Side-chain swaps in a nanobody against a UPF0102 protein

The target is UPF0102 protein EIZ39_02500 from Bacillota.

Target sequence: MSSVQRGRYGEDTAVRFLQDRDYLILDRNVRLLRYEVDVVAQKDNTIIFIEIKARTNEGFGKGVEYVTVAKQKKLIRTACLYLKQHSLEHYLIRFDVISITLDSTNGTAKKIEHYINAFEVG

Starting nanobody, numbered sequentially along the chain: DVQLVESGGGLVNPGGSLRLSCAASGRTFSRKLMGWFRQAPGKEREFVVAISPGGTRYDAVSLEGRFTISRDNAKNTVYLQINSLRPEDTAVYYCASMREINLSEYYKPGAYNYWGQGTLVTVSS

Folding the sequences together gives this model.
Amino acid sequence: MSSVQRGRYGEDTAVRFLQDRDYLILDRNVRLLRYEVDVVAQKDNTIIFIEIKARTNEGFGKGVEYVTVAKQKKLIRTACLYLKQHSLEHYLIRFDVISITLDSTNGTAKKIEHYINAFEVG
Amino acid sequence: DVQLVESGGGLVNPGGSLRLSCAASGRTFSRKLMGWFRQAPGKEREFVVAISPGGTRYDAVSLEGRFTISRDNAKNTVYLQINSLRPEDTAVYYCASMREINLSEYYKPGAYNYWGQGTLVTVSS
Repeated sequence: MSSVQRGRYGEDTAVRFLQDRDYLILDRNVRLLRYEVDVVAQKDNTIIFIEIKARTNEGFGKGVEYVTVAKQKKLIRTACLYLKQHSLEHYLIRFDVISITLDSTNGTAKKIEHYINAFEVG
Repeated sequence: DVQLVESGGGLVNPGGSLRLSCAASGRTFSRKLMGWFRQAPGKEREFVVAISPGGTRYDAVSLEGRFTISRDNAKNTVYLQINSLRPEDTAVYYCASMREINLSEYYKPGAYNYWGQGTLVTVSS
């Protein structure tokens, strides 16, 4: 399985995981303000901007990658623009990370971790 | 799988109005992005309007607001109100839906997976 195929598989796996939990997927691979959002979803009155990380290594001792203050500010600006472009300004915003550990032998997902509110919006 | 059936087409005079309907099958209608496209003879299929599950409307700027989309989730139906009809509006009108929503590509025919058979609107001269 190529690196492109692994990335696509990880994204598809995350999308199915979210759909199984009543998230409505609105968009994928959105590019705004020179930043890319992997998945945009909705649940209840909240629009969720989601980063997907797929790795073949075991996640022992590894946590969610820290998001710098500068990156957080860029993500917030990107989310606000997206909401304006699609007339979604009345919704709340949330930023999540989904981490997927892939089995290196057969390429299937071994572990899916969903980090809700990976950073707060003040 | 979704089946889409358009109705309401016909012959109308310039300046008139028509309301097209699109009946959708399937239990997931309320979660679908729905769109209207049209195809005039000899031309490519053209985006008209779309509506998101939450009711956000997307209009083709070139059509000057004469086309209004609405949805009734209780009836699994999408409507297209066409006002101030012109001869150039003569076309087959298609209802369409995406398998997976992609709001960034709402205007692209290739982003839609389910299509009705179309209903013909003819505006006389």

All structures and outcomes here are computed predictions, untested by experiment.

The first design, S52N/R57K, is disfavored by the calculation relative to the starting nanobody, which remains the incumbent. The variant has no reliable binding pose. Neither of the original CDR2 residues touches the target steadily, so the contacts do not explain the loss.

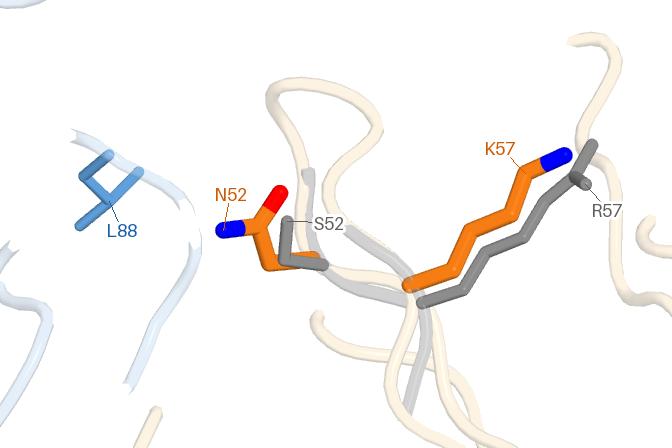
S52N/R57K near target Leu88, with old side chains in gray, new ones in orange and target residues in blue. Dashes in these pictures mark polar contacts in a single prediction; the text counts only contacts that most of the models share.

N102E/L103Y, in CDR3, is inferior by the score and yields no dependable pose. Binder Asn102 only grazes the target, but Leu103 hydrogen-bonds through its backbone to target Leu26 and Asp27 and packs against Leu26 and His86. Tyrosine may be too bulky there, or glutamate may be repelled by Asp27.

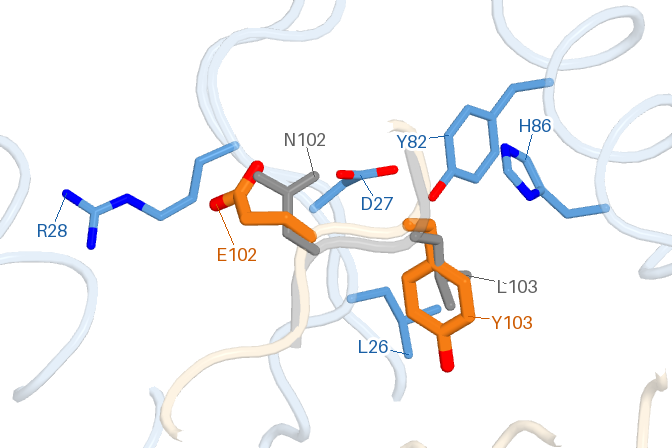
N102E/L103Y superimposed on the incumbent's pose, with target Leu26, Asp27, Tyr82 and His86.

The CDR1 swap R31S is predicted to destabilize the complex, and the pose becomes uncertain. Binder Arg31 hydrogen-bonds to the backbone of target Tyr23 and lies against Leu24. Serine is probably too short to reach this patch.

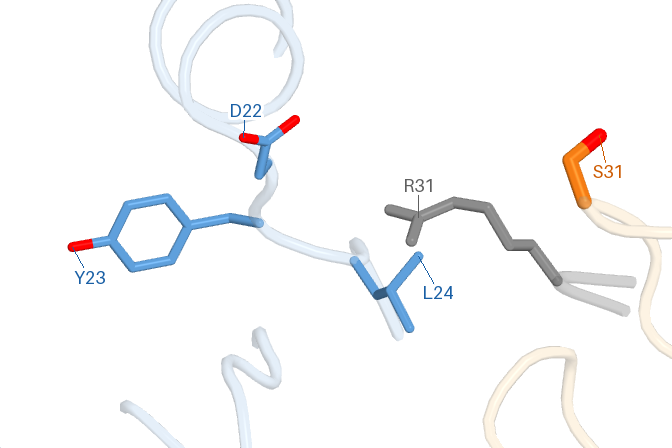
R31S beside target Asp22, Tyr23 and Leu24.

The calculation disfavors R31T/Y58W, which also lacks a convincing pose. Threonine shortens binder position 31, while tryptophan removes the CDR2 hydroxyl available to bond with target His86. Either change could be responsible.

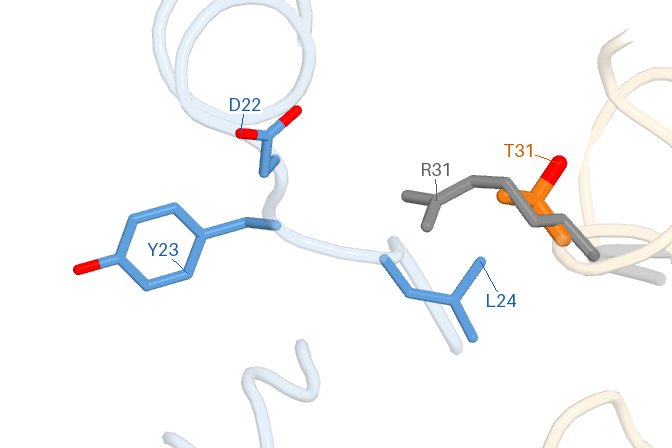
The R31T swap with target Asp22, Tyr23 and Leu24.

Y58D/S104D is inferior by the score, with no trustworthy pose. In the incumbent, binder Tyr58 bonds to target His86, and Ser104 bonds to target Asp27 through both backbone and side chain. Aspartate lacks the reach of tyrosine and, at 104, would set like charges side by side.

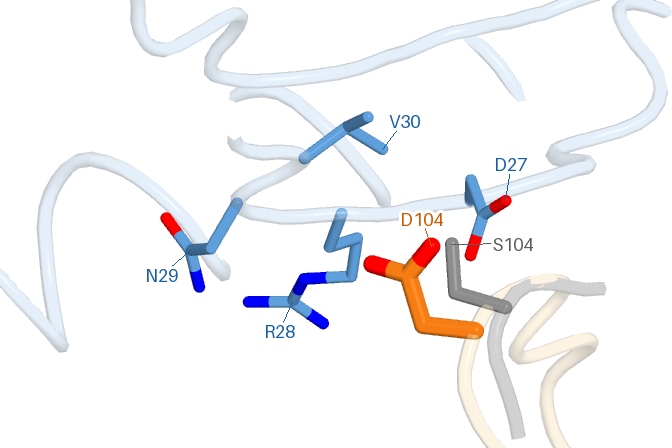
S104D superimposed on the incumbent's pose, near target Asp27, Arg28 and Val30.

Y106R/Y107D is strongly favored by the calculation and becomes the incumbent. Neither CDR3 tyrosine has a steady target contact, whereas the new Arg106 hydrogen-bonds to target His86 and the backbone of Gln85. Binder Tyr58 also gains a bond to the His86 backbone. A long, flexible hydrogen-bond donor plausibly suits this end of a target helix. Asp107 makes no lasting contact, though an indirect contribution cannot be excluded.

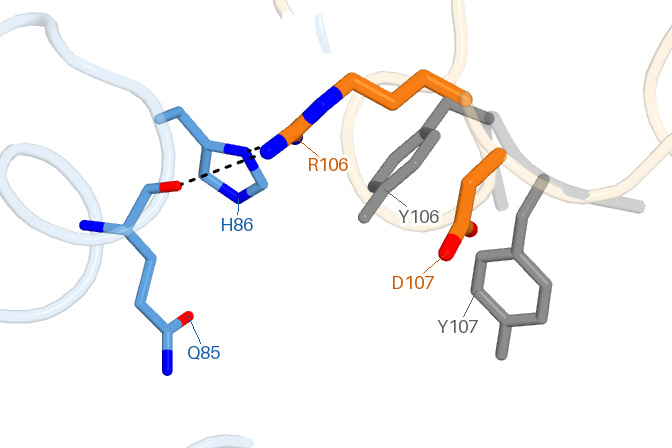
Y106R/Y107D with target Gln85 and His86.

N102L is superior by the score and is carried forward. Where asparagine only brushes target Leu26 and Asp27, leucine packs against Asp27, although binder Leu103 loses its backbone bond to that residue. Closer packing may account for the gain, but a leucine against an aspartate is not an obvious chemical match.

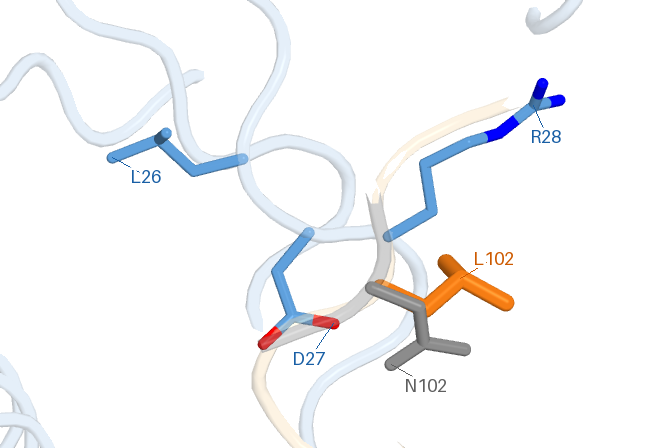
N102L beside target Leu26, Asp27 and Arg28.

T56G/Y58F is predicted to destabilize the complex greatly. Glycine gives up the light contact that binder Thr56 now has with target His86, Ser87 and Leu88. Phe58 still packs on His86 but has no hydroxyl for the bond to its backbone, and binder Leu102 comes away from target Asp27. The missing bond and a looser CDR2 may both contribute.

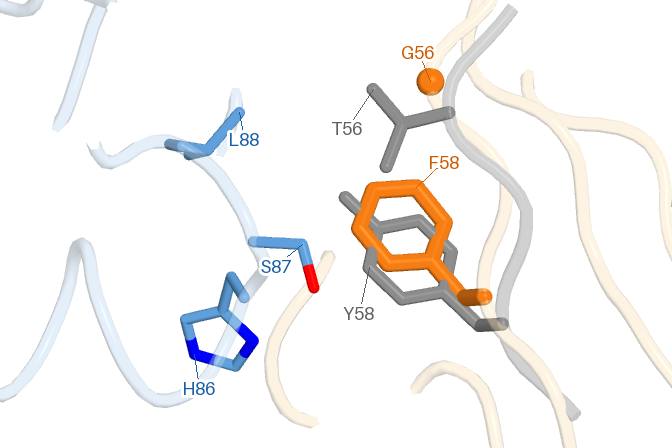
T56G/Y58F with target His86, Ser87 and Leu88.

The calculation disfavors T56L/E100D. Binder Leu56 extends toward target Tyr91 but only skims the surface. In CDR3, Glu100 forms a salt bridge with target Arg28, and Asp100, one methylene shorter, does not. Binder Leu102 and Leu103 also lose their packing on target Asp27 and Leu26, respectively. The bridge may therefore help position the loop, and seems to need reach as well as charge.

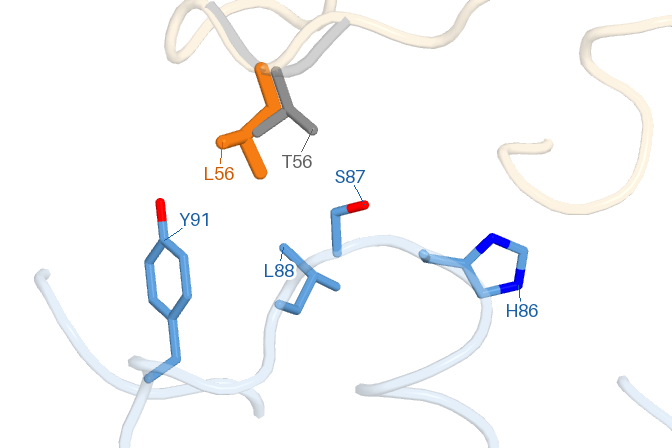
The T56L swap near target His86, Ser87, Leu88 and Tyr91.

S52L/G54F is predicted to stabilize the complex and takes over as the incumbent. Neither original CDR2 residue has a steady contact. Now Phe54 packs against target Leu24 and Gln42, and Leu52 lightly touches Leu26. Binder Leu103 regains its backbone bond to target Asp27 but stops packing on Leu26, while binder Leu102 stops packing on Asp27. Covering nonpolar strand surface with a ring is a likely source of the gain, though the swaps are not tested separately.

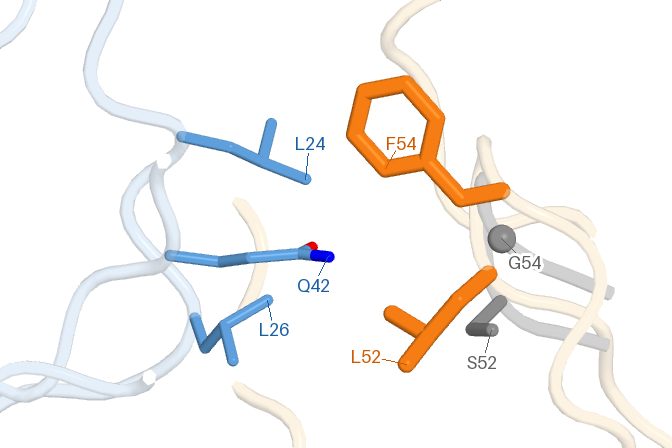
S52L/G54F with target Leu24, Leu26 and Gln42.

I101Y/L103Y is far inferior by the score, and no reliable pose remains. Binder Ile101 rests on target Leu24 and Leu26, while Leu103 bonds to the same strand and packs on His86. Tyrosines at these central CDR3 positions may crowd the loop away from the strand.

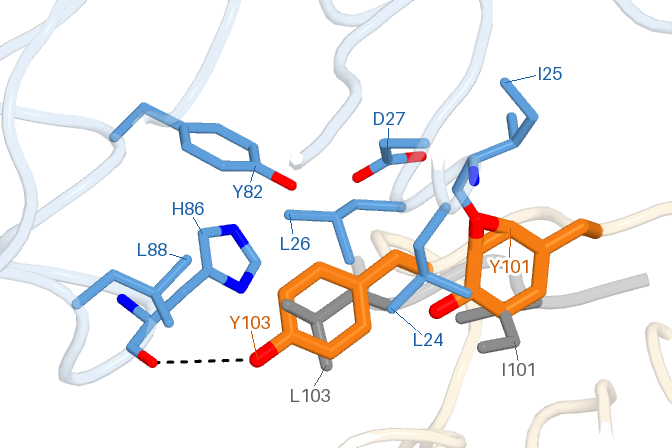
I101Y/L103Y among target Leu24, Leu26, Asp27, Tyr82 and His86.

L52E/L103R is strongly disfavored by the calculation and likewise has no credible pose. Both swaps put charges in place of leucines near target Leu26. Stripping water from those charges could be costly on such a nonpolar patch.

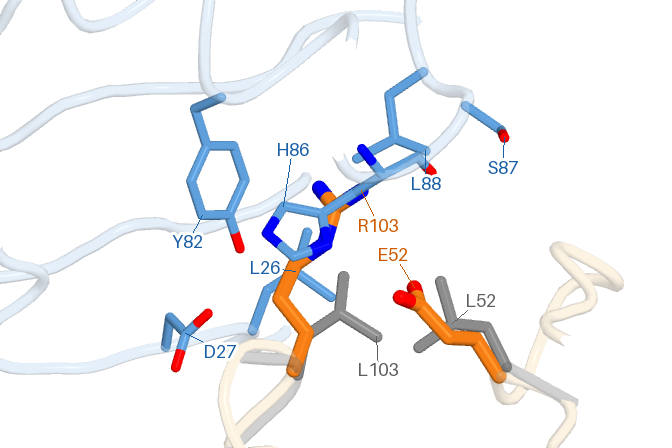
L52E/L103R superimposed on the incumbent's pose, with target Leu26, Asp27, His86 and Leu88.

I101V/S104L is predicted to destabilize the complex severely. The smaller Val101 keeps target Leu26 but loses Leu24. Leu104 retains the backbone bond to target Asp27 and trades serine's side-chain bond for packing on Asp27, Val30 and His86. Binder Leu52 also settles onto target Leu26. The added packing apparently fails to offset the losses.

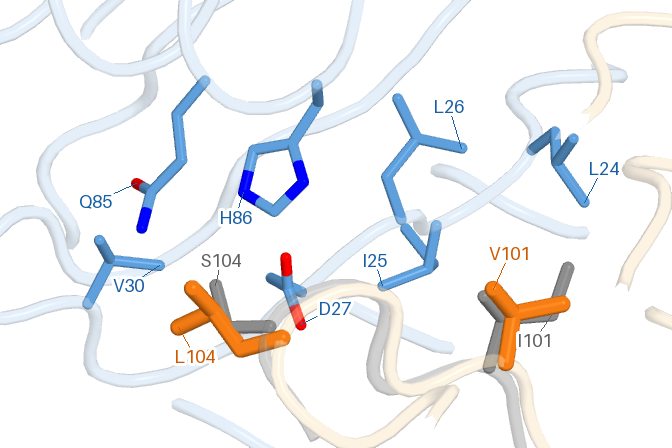
I101V/S104L with target Leu24, Leu26, Asp27, Val30 and His86.

L52V/S104K is about level by the score, so the incumbent stays. Val52 gives up a marginal contact with target Leu26. Lys104 keeps the backbone bond to target Asp27, packs against that residue and hydrogen-bonds to the backbone of Arg28 and Asn29. The serine hydroxyl thus seems replaceable when other polar contacts take its place.

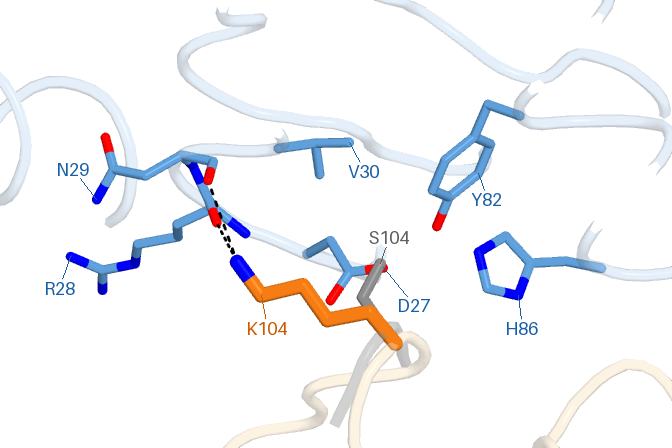
The S104K swap beside target Asp27, Arg28, Asn29 and Val30.

R31Y/Y58F is inferior by the score. Tyr31 forfeits arginine's bond to the target Tyr23 backbone and only grazes Leu24. Phe58 again packs on target His86 without bonding to its backbone, while binder Leu52 gains packing on target Leu26. Both designs containing Phe58 fare worse, which suggests, without isolating it, a role for the hydroxyl.

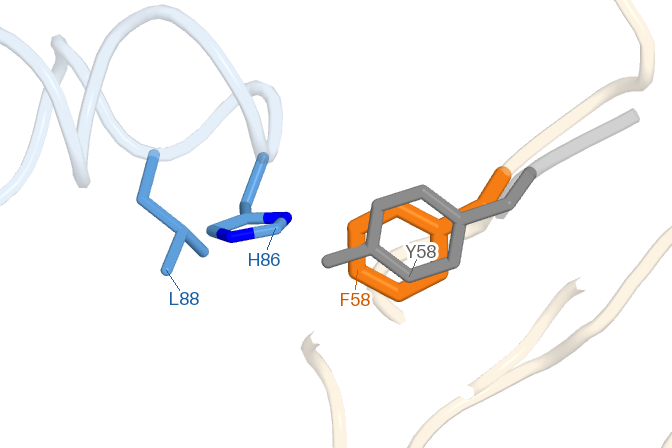
The Y58F swap with target His86 and Leu88.

R31E is neither favored nor disfavored by the calculation, and the incumbent is retained. Glutamate loses the bond to target Tyr23 and makes only faint contact with Leu24. In this background, then, neither that bond nor a positive charge appears necessary. Length and flexibility may matter more, although serine's poorer result comes from an earlier incumbent.

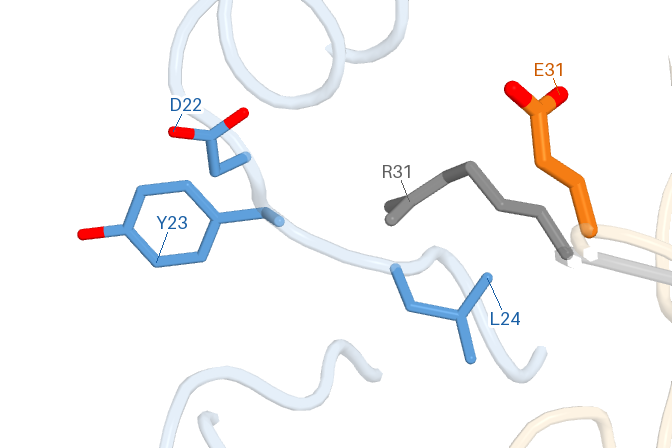
R31E beside target Asp22, Tyr23 and Leu24.

R31V/L103M is predicted to destabilize the complex markedly and is set aside. Val31 has no steady target contact. Met103 preserves the backbone bonds to target Leu26 and Asp27 and the packing on His86, and adds packing on Leu26. A short residue at 31 is again suspect, but the contacts do not explain so large a loss.

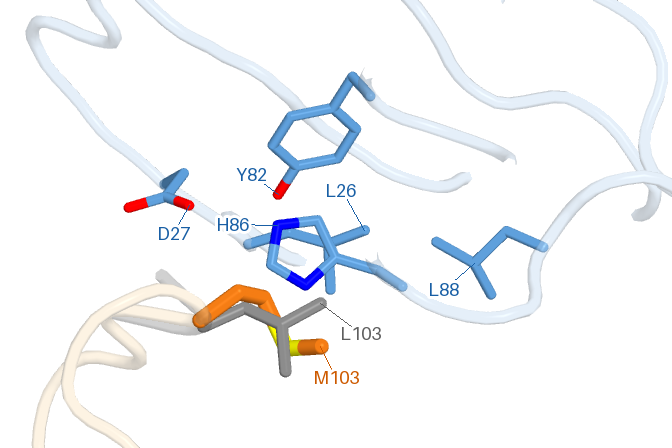
The L103M swap with target Leu26, Asp27, Tyr82 and His86.

The best design overall carries S52L/G54F/N102L/Y106R/Y107D. It is far superior to the starting nanobody by the score, and its interface is predicted with confidence.

Final sequence: DVQLVESGGGLVNPGGSLRLSCAASGRTFSRKLMGWFRQAPGKEREFVVAILPFGTRYDAVSLEGRFTISRDNAKNTVYLQINSLRPEDTAVYYCASMREILLSERDKPGAYNYWGQGTLVTVSS

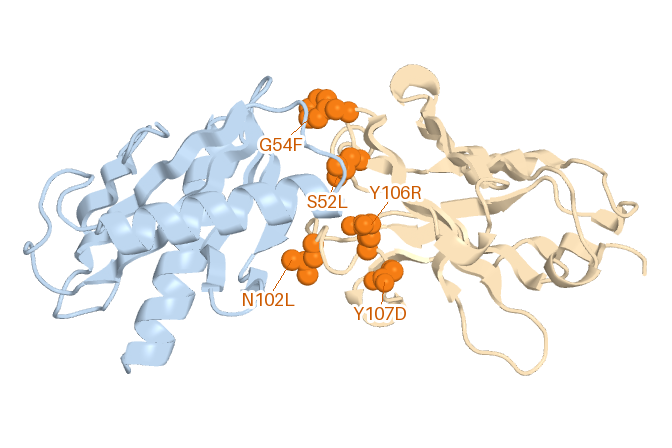
The whole final complex, with the target in pale blue, the binder in pale orange and the changed side chains as orange spheres.

The predictions favor a binder that engages both the target strand from Leu24 to Arg28 and the helix end at His86. Along the strand, CDR3 supplies Glu100 to reach target Arg28, Ile101 to cover target Leu24 and Leu26, and Leu103 for backbone bonding and packing on target His86. Binder position 104 keeps a backbone bond to target Asp27 and seems to prefer a hydrogen-bond donor, serine or possibly lysine. Leucine is favored over asparagine at 102, though its packing does not persist.

In CDR2, Pro53 and an aromatic ring at 54 cover target Leu24, with the ring extending to Gln42. Target His86 is met by hydrogen bonds from binder Tyr58 and Arg106. Binder position 31 accepts a long, flexible side chain of either charge.

The calculation disfavors designs with short residues at binder position 31, loss of tyrosine at 58, shortened side chains at 100 or 101, tyrosine at 101, any of the tested replacements of Leu103, or aspartate or leucine at 104. Most of these warnings come from paired swaps, so they are less certain for any single position.